# Fitting a minibinder to a basic surface on a transcriptional repressor

A surface rich in arginine and lysine poses a double problem: each side chain ends in a positive charge that needs water or a polar partner, yet reaches it through a hydrocarbon stem that can be packed against. The target here, a transcriptional repressor from a Kiritimatiellaceae bacterium, presents such residues on its helices and its N-terminal segment, interspersed with nonpolar and aromatic groups. The binder is a 90-residue miniprotein. All structures and all changes in binding come from computation, not experiment.

Target sequence: MKKQRTTQQRKVIEEICFSSTCPLSIDDIESRGKEILATLNRVTVYRNLNRMVDAGELTRFSHPEKGTLYEQANRPHHHHFFCKTCEATFELPGCGLSLKKQTPAGFIVEGHEVFLNGVCAACAS

Starting binder: QNYEFRPVTILSATLISESEDDGYIYEYEATVEFDGVTYSGILTIDSEDPEDFEEELTGATADVMTDEKGVYADLKENPDYGFKLEEIPQ

Predicted complex (target, then binder):
Amino acid sequence: MKKQRTTQQRKVIEEICFSSTCPLSIDDIESRGKEILATLNRVTVYRNLNRMVDAGELTRFSHPEKGTLYEQANRPHHHHFFCKTCEATFELPGCGLSLKKQTPAGFIVEGHEVFLNGVCAACAS
Amino acid sequence: QNYEFRPVTILSATLISESEDDGYIYEYEATVEFDGVTYSGILTIDSEDPEDFEEELTGATADVMTDEKGVYADLKENPDYGFKLEEIPQ
Repeated sequence: MKKQRTTQQRKVIEEICFSSTCPLSIDDIESRGKEILATLNRVTVYRNLNRMVDAGELTRFSHPEKGTLYEQANRPHHHHFFCKTCEATFELPGCGLSLKKQTPAGFIVEGHEVFLNGVCAACAS
Repeated sequence: QNYEFRPVTILSATLISESEDDGYIYEYEATVEFDGVTYSGILTIDSEDPEDFEEELTGATADVMTDEKGVYADLKENPDYGFKLEEIPQ
């Protein structure tokens, strides 16, 4: 079964993911994708996101309030700031947090996540 | 965390429309059973050549997932072809 629409779906999903400067939810990707290709299928979005995460092209993480988010992999260490007013996501450069000194002897740290929540400068004015 | 897909068998697939738009576009009403409940959905297939997909689809495996927006499936052998499922009232 050879499908021309199937190829278009993959390309649309990839373009949205790799052109975005902020983390995206499945709903974000589906909504933006349907503006380009009205027949975009939600399960196809899930499959492509899983494939891209498994291939190391995207990083998936869970936000306490926004749920599962996806962003491009292999980026410099950074944190995420979420504005509660405009609901925008901002990328902040990495931090000087040293988890090695806080980790008990013999523990192996495989990673960490830091989420900042607040009000962005534009909304705080 | 990856969303998990569960396999089901397509119980029936019935052509309900076809059209031509740079190739051929077919809509099939497909039914599955998932967790004791029967669902149906519209599976859209585009093809370069005219073809009848009913026999290929009937008995084929679909992978099902459920999220806060509903129940969804795609074809195991053609996973870029997916559709939303709705519970059949009974």

Every substitution is made in the binder, on the best design so far, and is judged against that design.

## Round 1

The first variant combines F5->R, D22->F and E48->L, all in loops. F5 rests on target V43 and R47, while D22 and E48 only graze target Q4 and K2, respectively.

The trio is predicted to diminish binding, and no reliable complex emerges. Arginine beside target R47 may be repelled, though the other substitutions could share the blame.

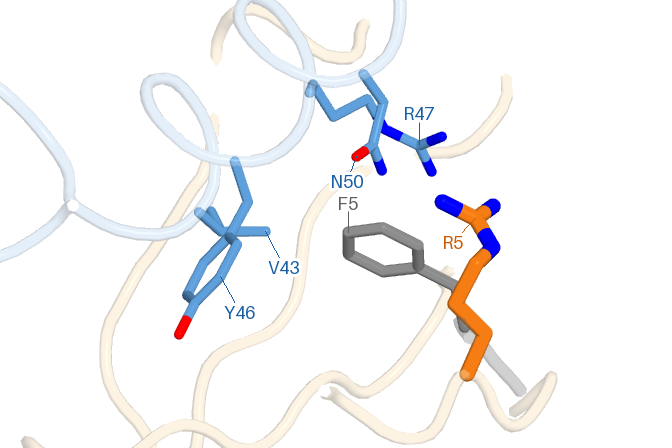
F5->R overlaid on the earlier pose near target V43, Y46, R47 and N50, with the old side chain gray, the new one orange and target residues blue. Dashes in these pictures mark polar contacts in a single prediction; only those that persist from model to model count as bonds in the text.

## Round 2

Next come F5->P, T44->I and F53->Y. F5 lies against target V43 and R47, binder T44 in strand 3 brushes target R5, and loop residue F53 packs against target M1.

Predicted binding falls, with no dependable placement of the binder. A new hydroxyl might suit the methionine contact poorly, but the three effects cannot be separated.

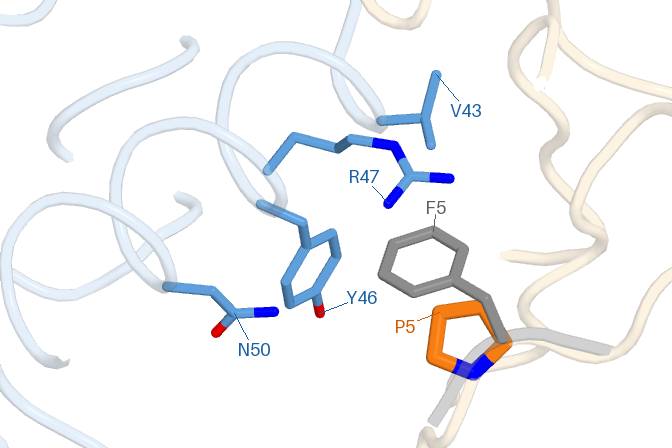
F5->P overlaid on the earlier pose, with target V43, Y46, R47 and N50.

## Round 3

D67->K reverses a charge in strand 4. The aspartate forms a salt bridge with target R42 and both hydrogen-bonds to and packs against target Y46.

This substitution alone is predicted to diminish binding, leaving the docking uncertain. Lysine probably turns attraction to R42 into repulsion, and it cannot accept a hydrogen bond from the tyrosine.

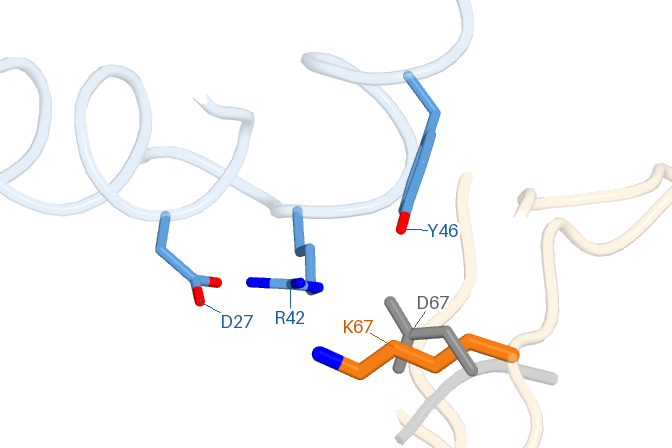
D67->K overlaid on the earlier pose, with target D27, R42 and Y46.

## Round 4

Three loop positions change: N2->K, K69->E and N78->G. N2 touches target N50 and hydrogen-bonds to target R60, K69 lies against the like-charged target R42, and N78 contacts target M1.

The model predicts weaker binding and finds no convincing arrangement. Any benefit of an acid near R42 may be outweighed by lysine near R60 or by a looser loop.

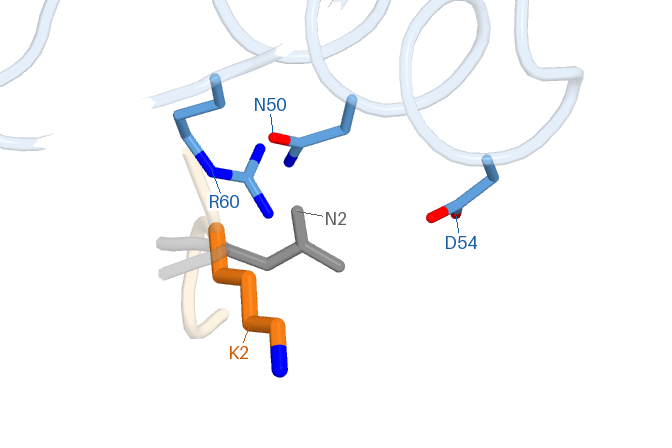
N2->K overlaid on the earlier pose, with target N50, D54 and R60.

## Round 5

M65->Y and D74->Q now accompany K69->E. M65 in strand 4 packs against target Y46, and K69 adjoins target R42. D74 in strand 5 touches target V43 and pairs with target R47.

Together they are predicted to diminish binding, and the pose is again unreliable. The larger side chains at 65 and 74 may crowd the target helix, although neither is tested alone.

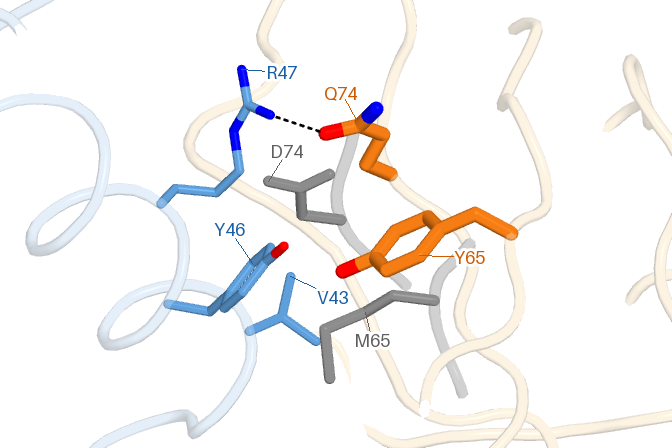
D74->Q and M65->Y, with target V43, Y46 and R47.

## Round 6

This variant carries M65->I, D74->S and F83->L. M65 meets target Y46, D74 meets target V43 and R47, and F83 in strand 6 has no lasting contact.

The combination is predicted to boost binding and is carried forward. I65 keeps the Y46 contact, S74 stays against V43 and hydrogen-bonds to R47, and L83 remains off the interface. Binder F5 gains target Y46 and binder D80 gains target R5, while binder P79 leaves R47. The salt bridge from position 74 is evidently dispensable here. Compact, strand-friendly isoleucine and small serine may seat the sheet better against the helix.

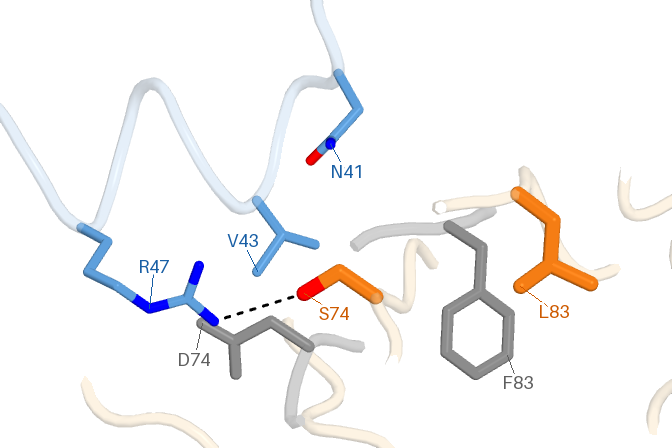
D74->S and F83->L, with target N41, V43 and R47.

## Round 7

P79->E alters a loop residue whose backbone now hydrogen-bonds to target N41 and T44.

Predicted binding improves, and E79 is kept. It retains those bonds, adds a backbone bond to target Q9, and packs against target R47 while forming a salt bridge with it. Binder D63 also packs against R47, though binder D80 loses backbone bonds to Q9 and N41. Glutamate's reach and charge, which suit both the stem and tip of arginine, probably explain the gain.

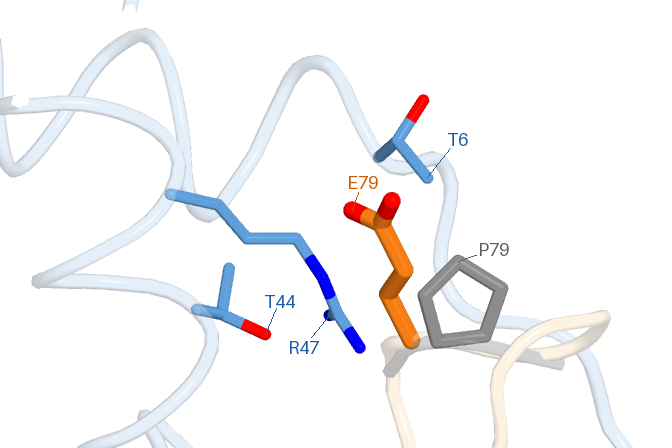
P79->E, with target T6, T44 and R47.

## Round 8

F5->T, L57->T and L75->W arrive together. F5 covers target V43, Y46 and R47. Loop residue L57 skims target M1, and L75 in strand 5 packs against it.

They are predicted to diminish binding sharply. The binder shifts, neither threonine holds a contact, and W75 merely brushes R47. Binder Q1 loses its bond to target R60, and binder N2 parts from target N50 and D54. Disturbing the pocket around M1 is one plausible cause.

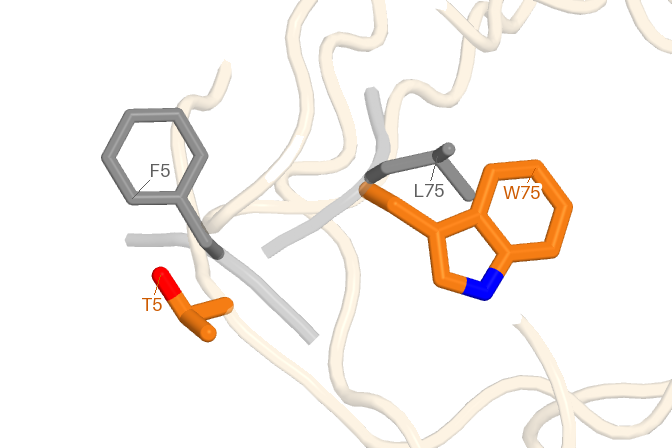
F5->T and L75->W, with the old binder overlaid on the new pose and no target residue near enough to draw.

## Round 9

T38->E adds an acid in strand 3, where the threonine has no persistent target contact.

Predicted binding is essentially unchanged, so T38 stays. E38 finds no partner, and binder D63 stops packing against target R47. Negative charge away from the interface seems to offer little.

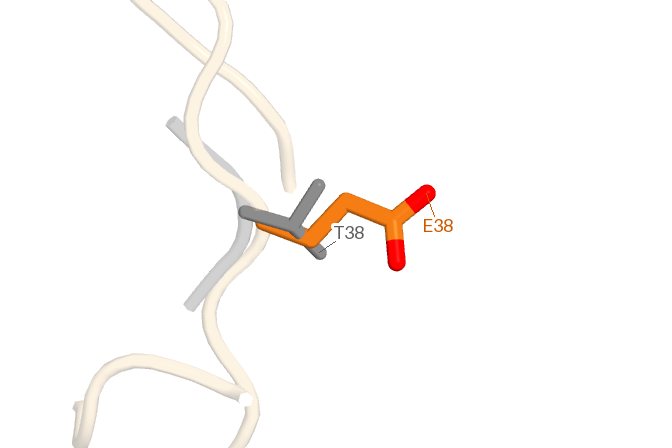
T38->E, with no target residue in drawing range.

## Round 10

D46->Q also lies in strand 3. Binder D46 packs against target K2, and their backbones share a hydrogen bond.

The substitution is predicted to leave binding about the same and is not kept. Q46 makes no stable contact, and binder K69 comes close to the like charge of target R42. The contacts do not explain why this costs so little.

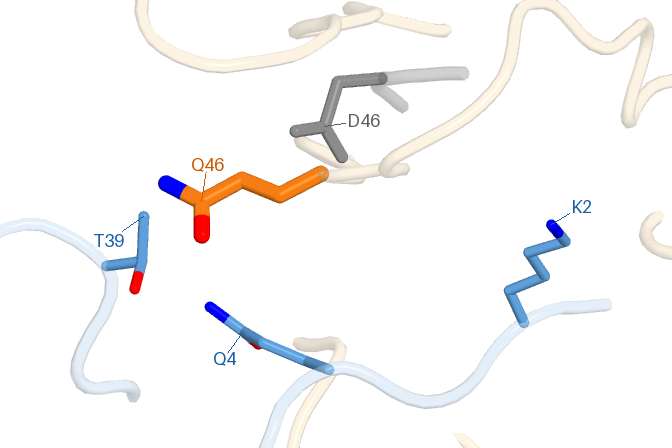
D46->Q, with target K2, Q4 and T39.

## Round 11

The substitutions are F5->A, F53->L and D80->S. F5 touches target V43, Y46 and R47, and F53 touches target M1. Loop residue D80 lies against target Q4, bonding to its backbone and to target Q9.

A large loss of binding is predicted, with no trustworthy complex. Trimming side chains at three separate patches may simply remove too much contact at once.

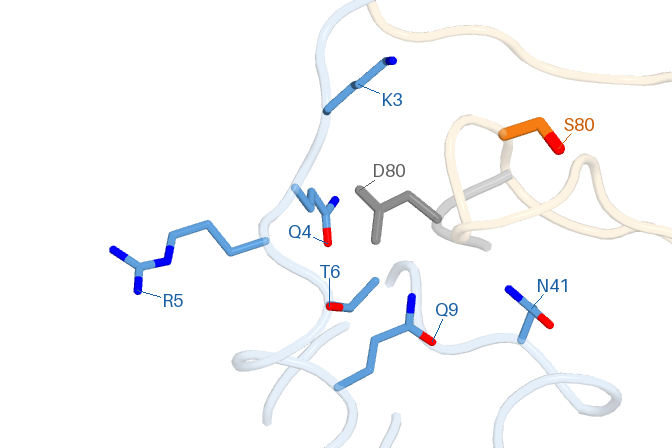
D80->S overlaid on the earlier pose, with target K3, Q4, R5, T6, Q9 and N41.

## Round 12

S19->T adds a methyl group in strand 1, at a position with no regular target contact.

The prediction barely moves, and S19 remains. T19 is likewise out of contact, which probably explains the indifference, although binder D80 regains a backbone bond to target N41.

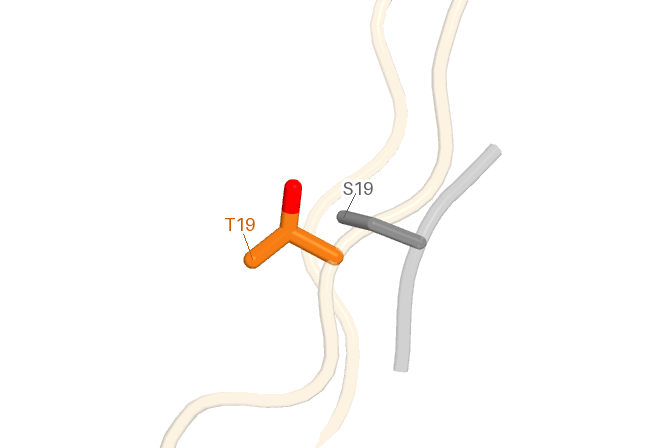
S19->T, with no target residue nearby to draw.

## Round 13

N78->Y enlarges a loop residue that lightly touches target M1, K2 and K3.

No appreciable change in binding is predicted, and N78 is retained. The ring packs against M1 and K3, and binder L57 closes on M1. Why the added packing brings no benefit is unclear.

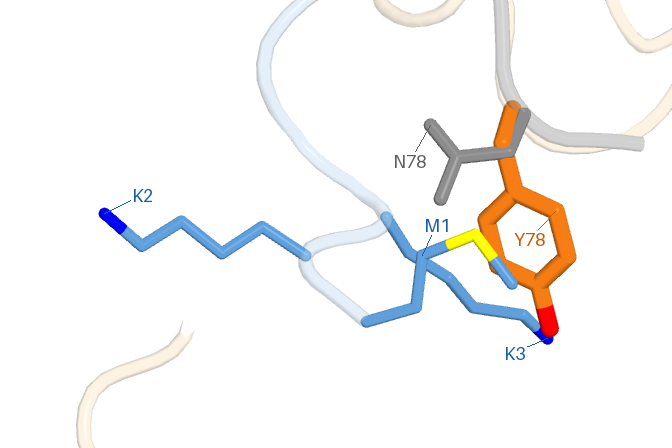
N78->Y, with target M1, K2 and K3.

## Round 14

K69->D and D80->R are joined by L83->F, which restores the starting residue. K69 now packs against target D27 and R42, forming a salt bridge with D27. D80 bonds to target Q4 and Q9, and L83 has no steady partner.

This set is predicted to boost binding and becomes the best design so far. R80 lies along target K2, K3, Q4 and T39, D69 only grazes R42, and F83 stays out of contact. Binder I65 gains target V43, S74 switches its hydrogen bond from target R47 to N41, and N78 bonds to the backbone of target K2. Binder D63 loses its packing on R47, and E79 its bond to target T44. Arginine's long side chain may pack well enough to offset the nearby lysines, but the credit cannot be divided.

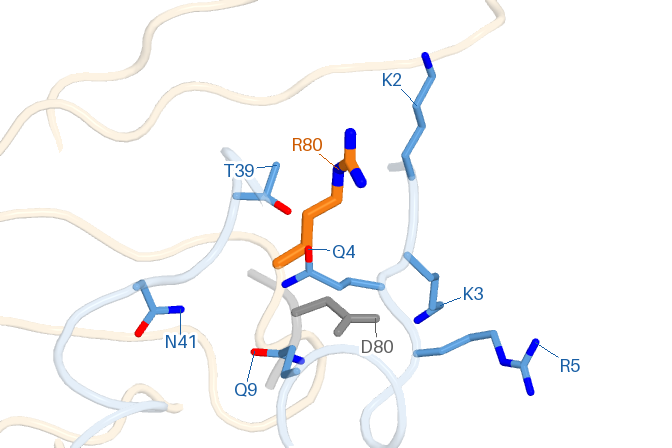
D80->R, with target K2, K3, Q4, R5, Q9, T39 and N41.

## Round 15

F5->P returns, this time alone. The phenylalanine spans target V43, Y46 and R47.

Proline is predicted to boost binding and is adopted. It touches only V43, while binder Y3 gains contact with target T68. Its rigid ring may shape the loop so that Y3 settles better. The loss in round 2 therefore probably reflects the accompanying substitutions or the earlier background.

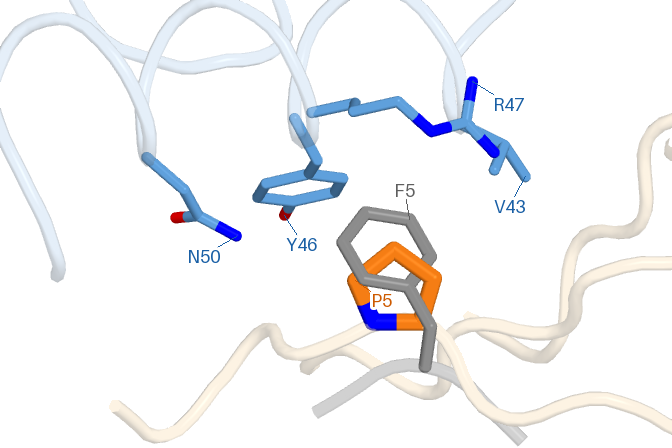
F5->P, with target V43, Y46, R47 and N50.

## Round 16

Y81->W changes an aromatic residue in strand 6. The tyrosine packs against target M1 and K2 and hydrogen-bonds to the K2 backbone.

Predicted binding drops steeply, so Y81 stays. W81 holds no contact, binder I45 loses M1, and binder D46 loses K2. Bulkier and lacking the hydroxyl, tryptophan appears to dislodge the target's N-terminus.

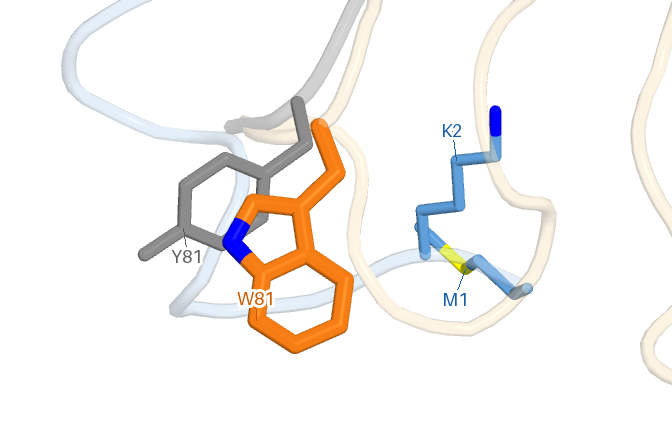
Y81->W, with target M1 and K2.

## Round 17

I45->Y, D63->Q and R80->H are combined. I45 in strand 3 packs against target M1, D63 in strand 4 forms a salt bridge with target R47, and R80 runs along target K2, K3, Q4 and T39.

The variant is predicted to diminish binding greatly and yields no credible pose. Crowding at M1, a lost charge pair and shorter reach at position 80 could each contribute.

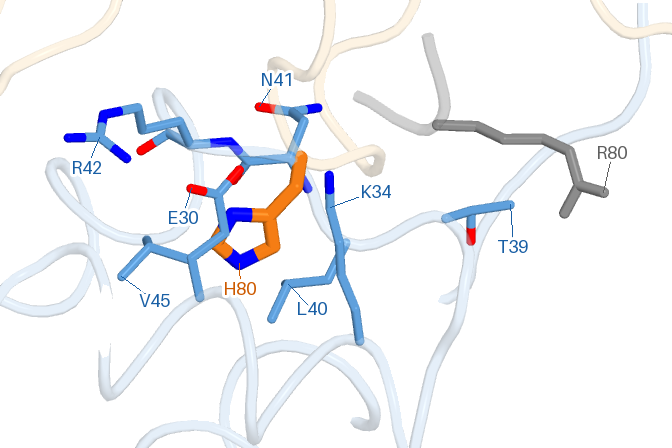
R80->H overlaid on the earlier pose, with target E30, K34, T39, L40, N41, R42 and V45.

## What the target asks of a binder

The best design overall comes from round 15. It carries F5->P, M65->I, K69->D, D74->S, P79->E and D80->R, has a confidently modelled interface, and is predicted to bind far better than the start.

Final binder: QNYEPRPVTILSATLISESEDDGYIYEYEATVEFDGVTYSGILTIDSEDPEDFEEELTGATADVITDEDGVYASLKENERYGFKLEEIPQ

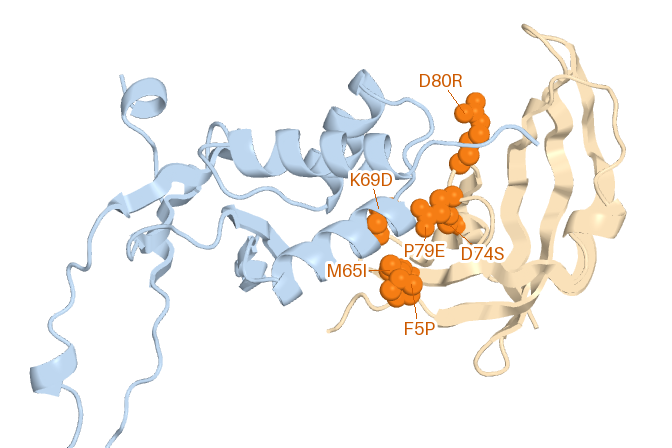
The final complex, with the target pale blue, the binder pale orange and side chains that differ from the start as orange spheres.

The predictions favor acids placed directly at the target's helical arginines: binder D67 at R42, and binder D63 and E79 at R47. Around target V43 they favor compact side chains, namely binder P5, I65 and S74, though only proline is tested alone. Aromatic rings flank this patch, with binder Y72 on target R42 and binder Y3 against target Y46, R60 and T68.

At the target's N-terminus, the modelled preference is for nonpolar packing around M1, from binder I45, F53 and Y81, with hydrogen bonds to the K2 backbone and the long R80 alongside. The clearest things to avoid are lysine at binder position 67 and tryptophan at 81. Reshaping the M1 pocket also looks risky, while the substitutions tried alone away from the interface bring no predicted gain.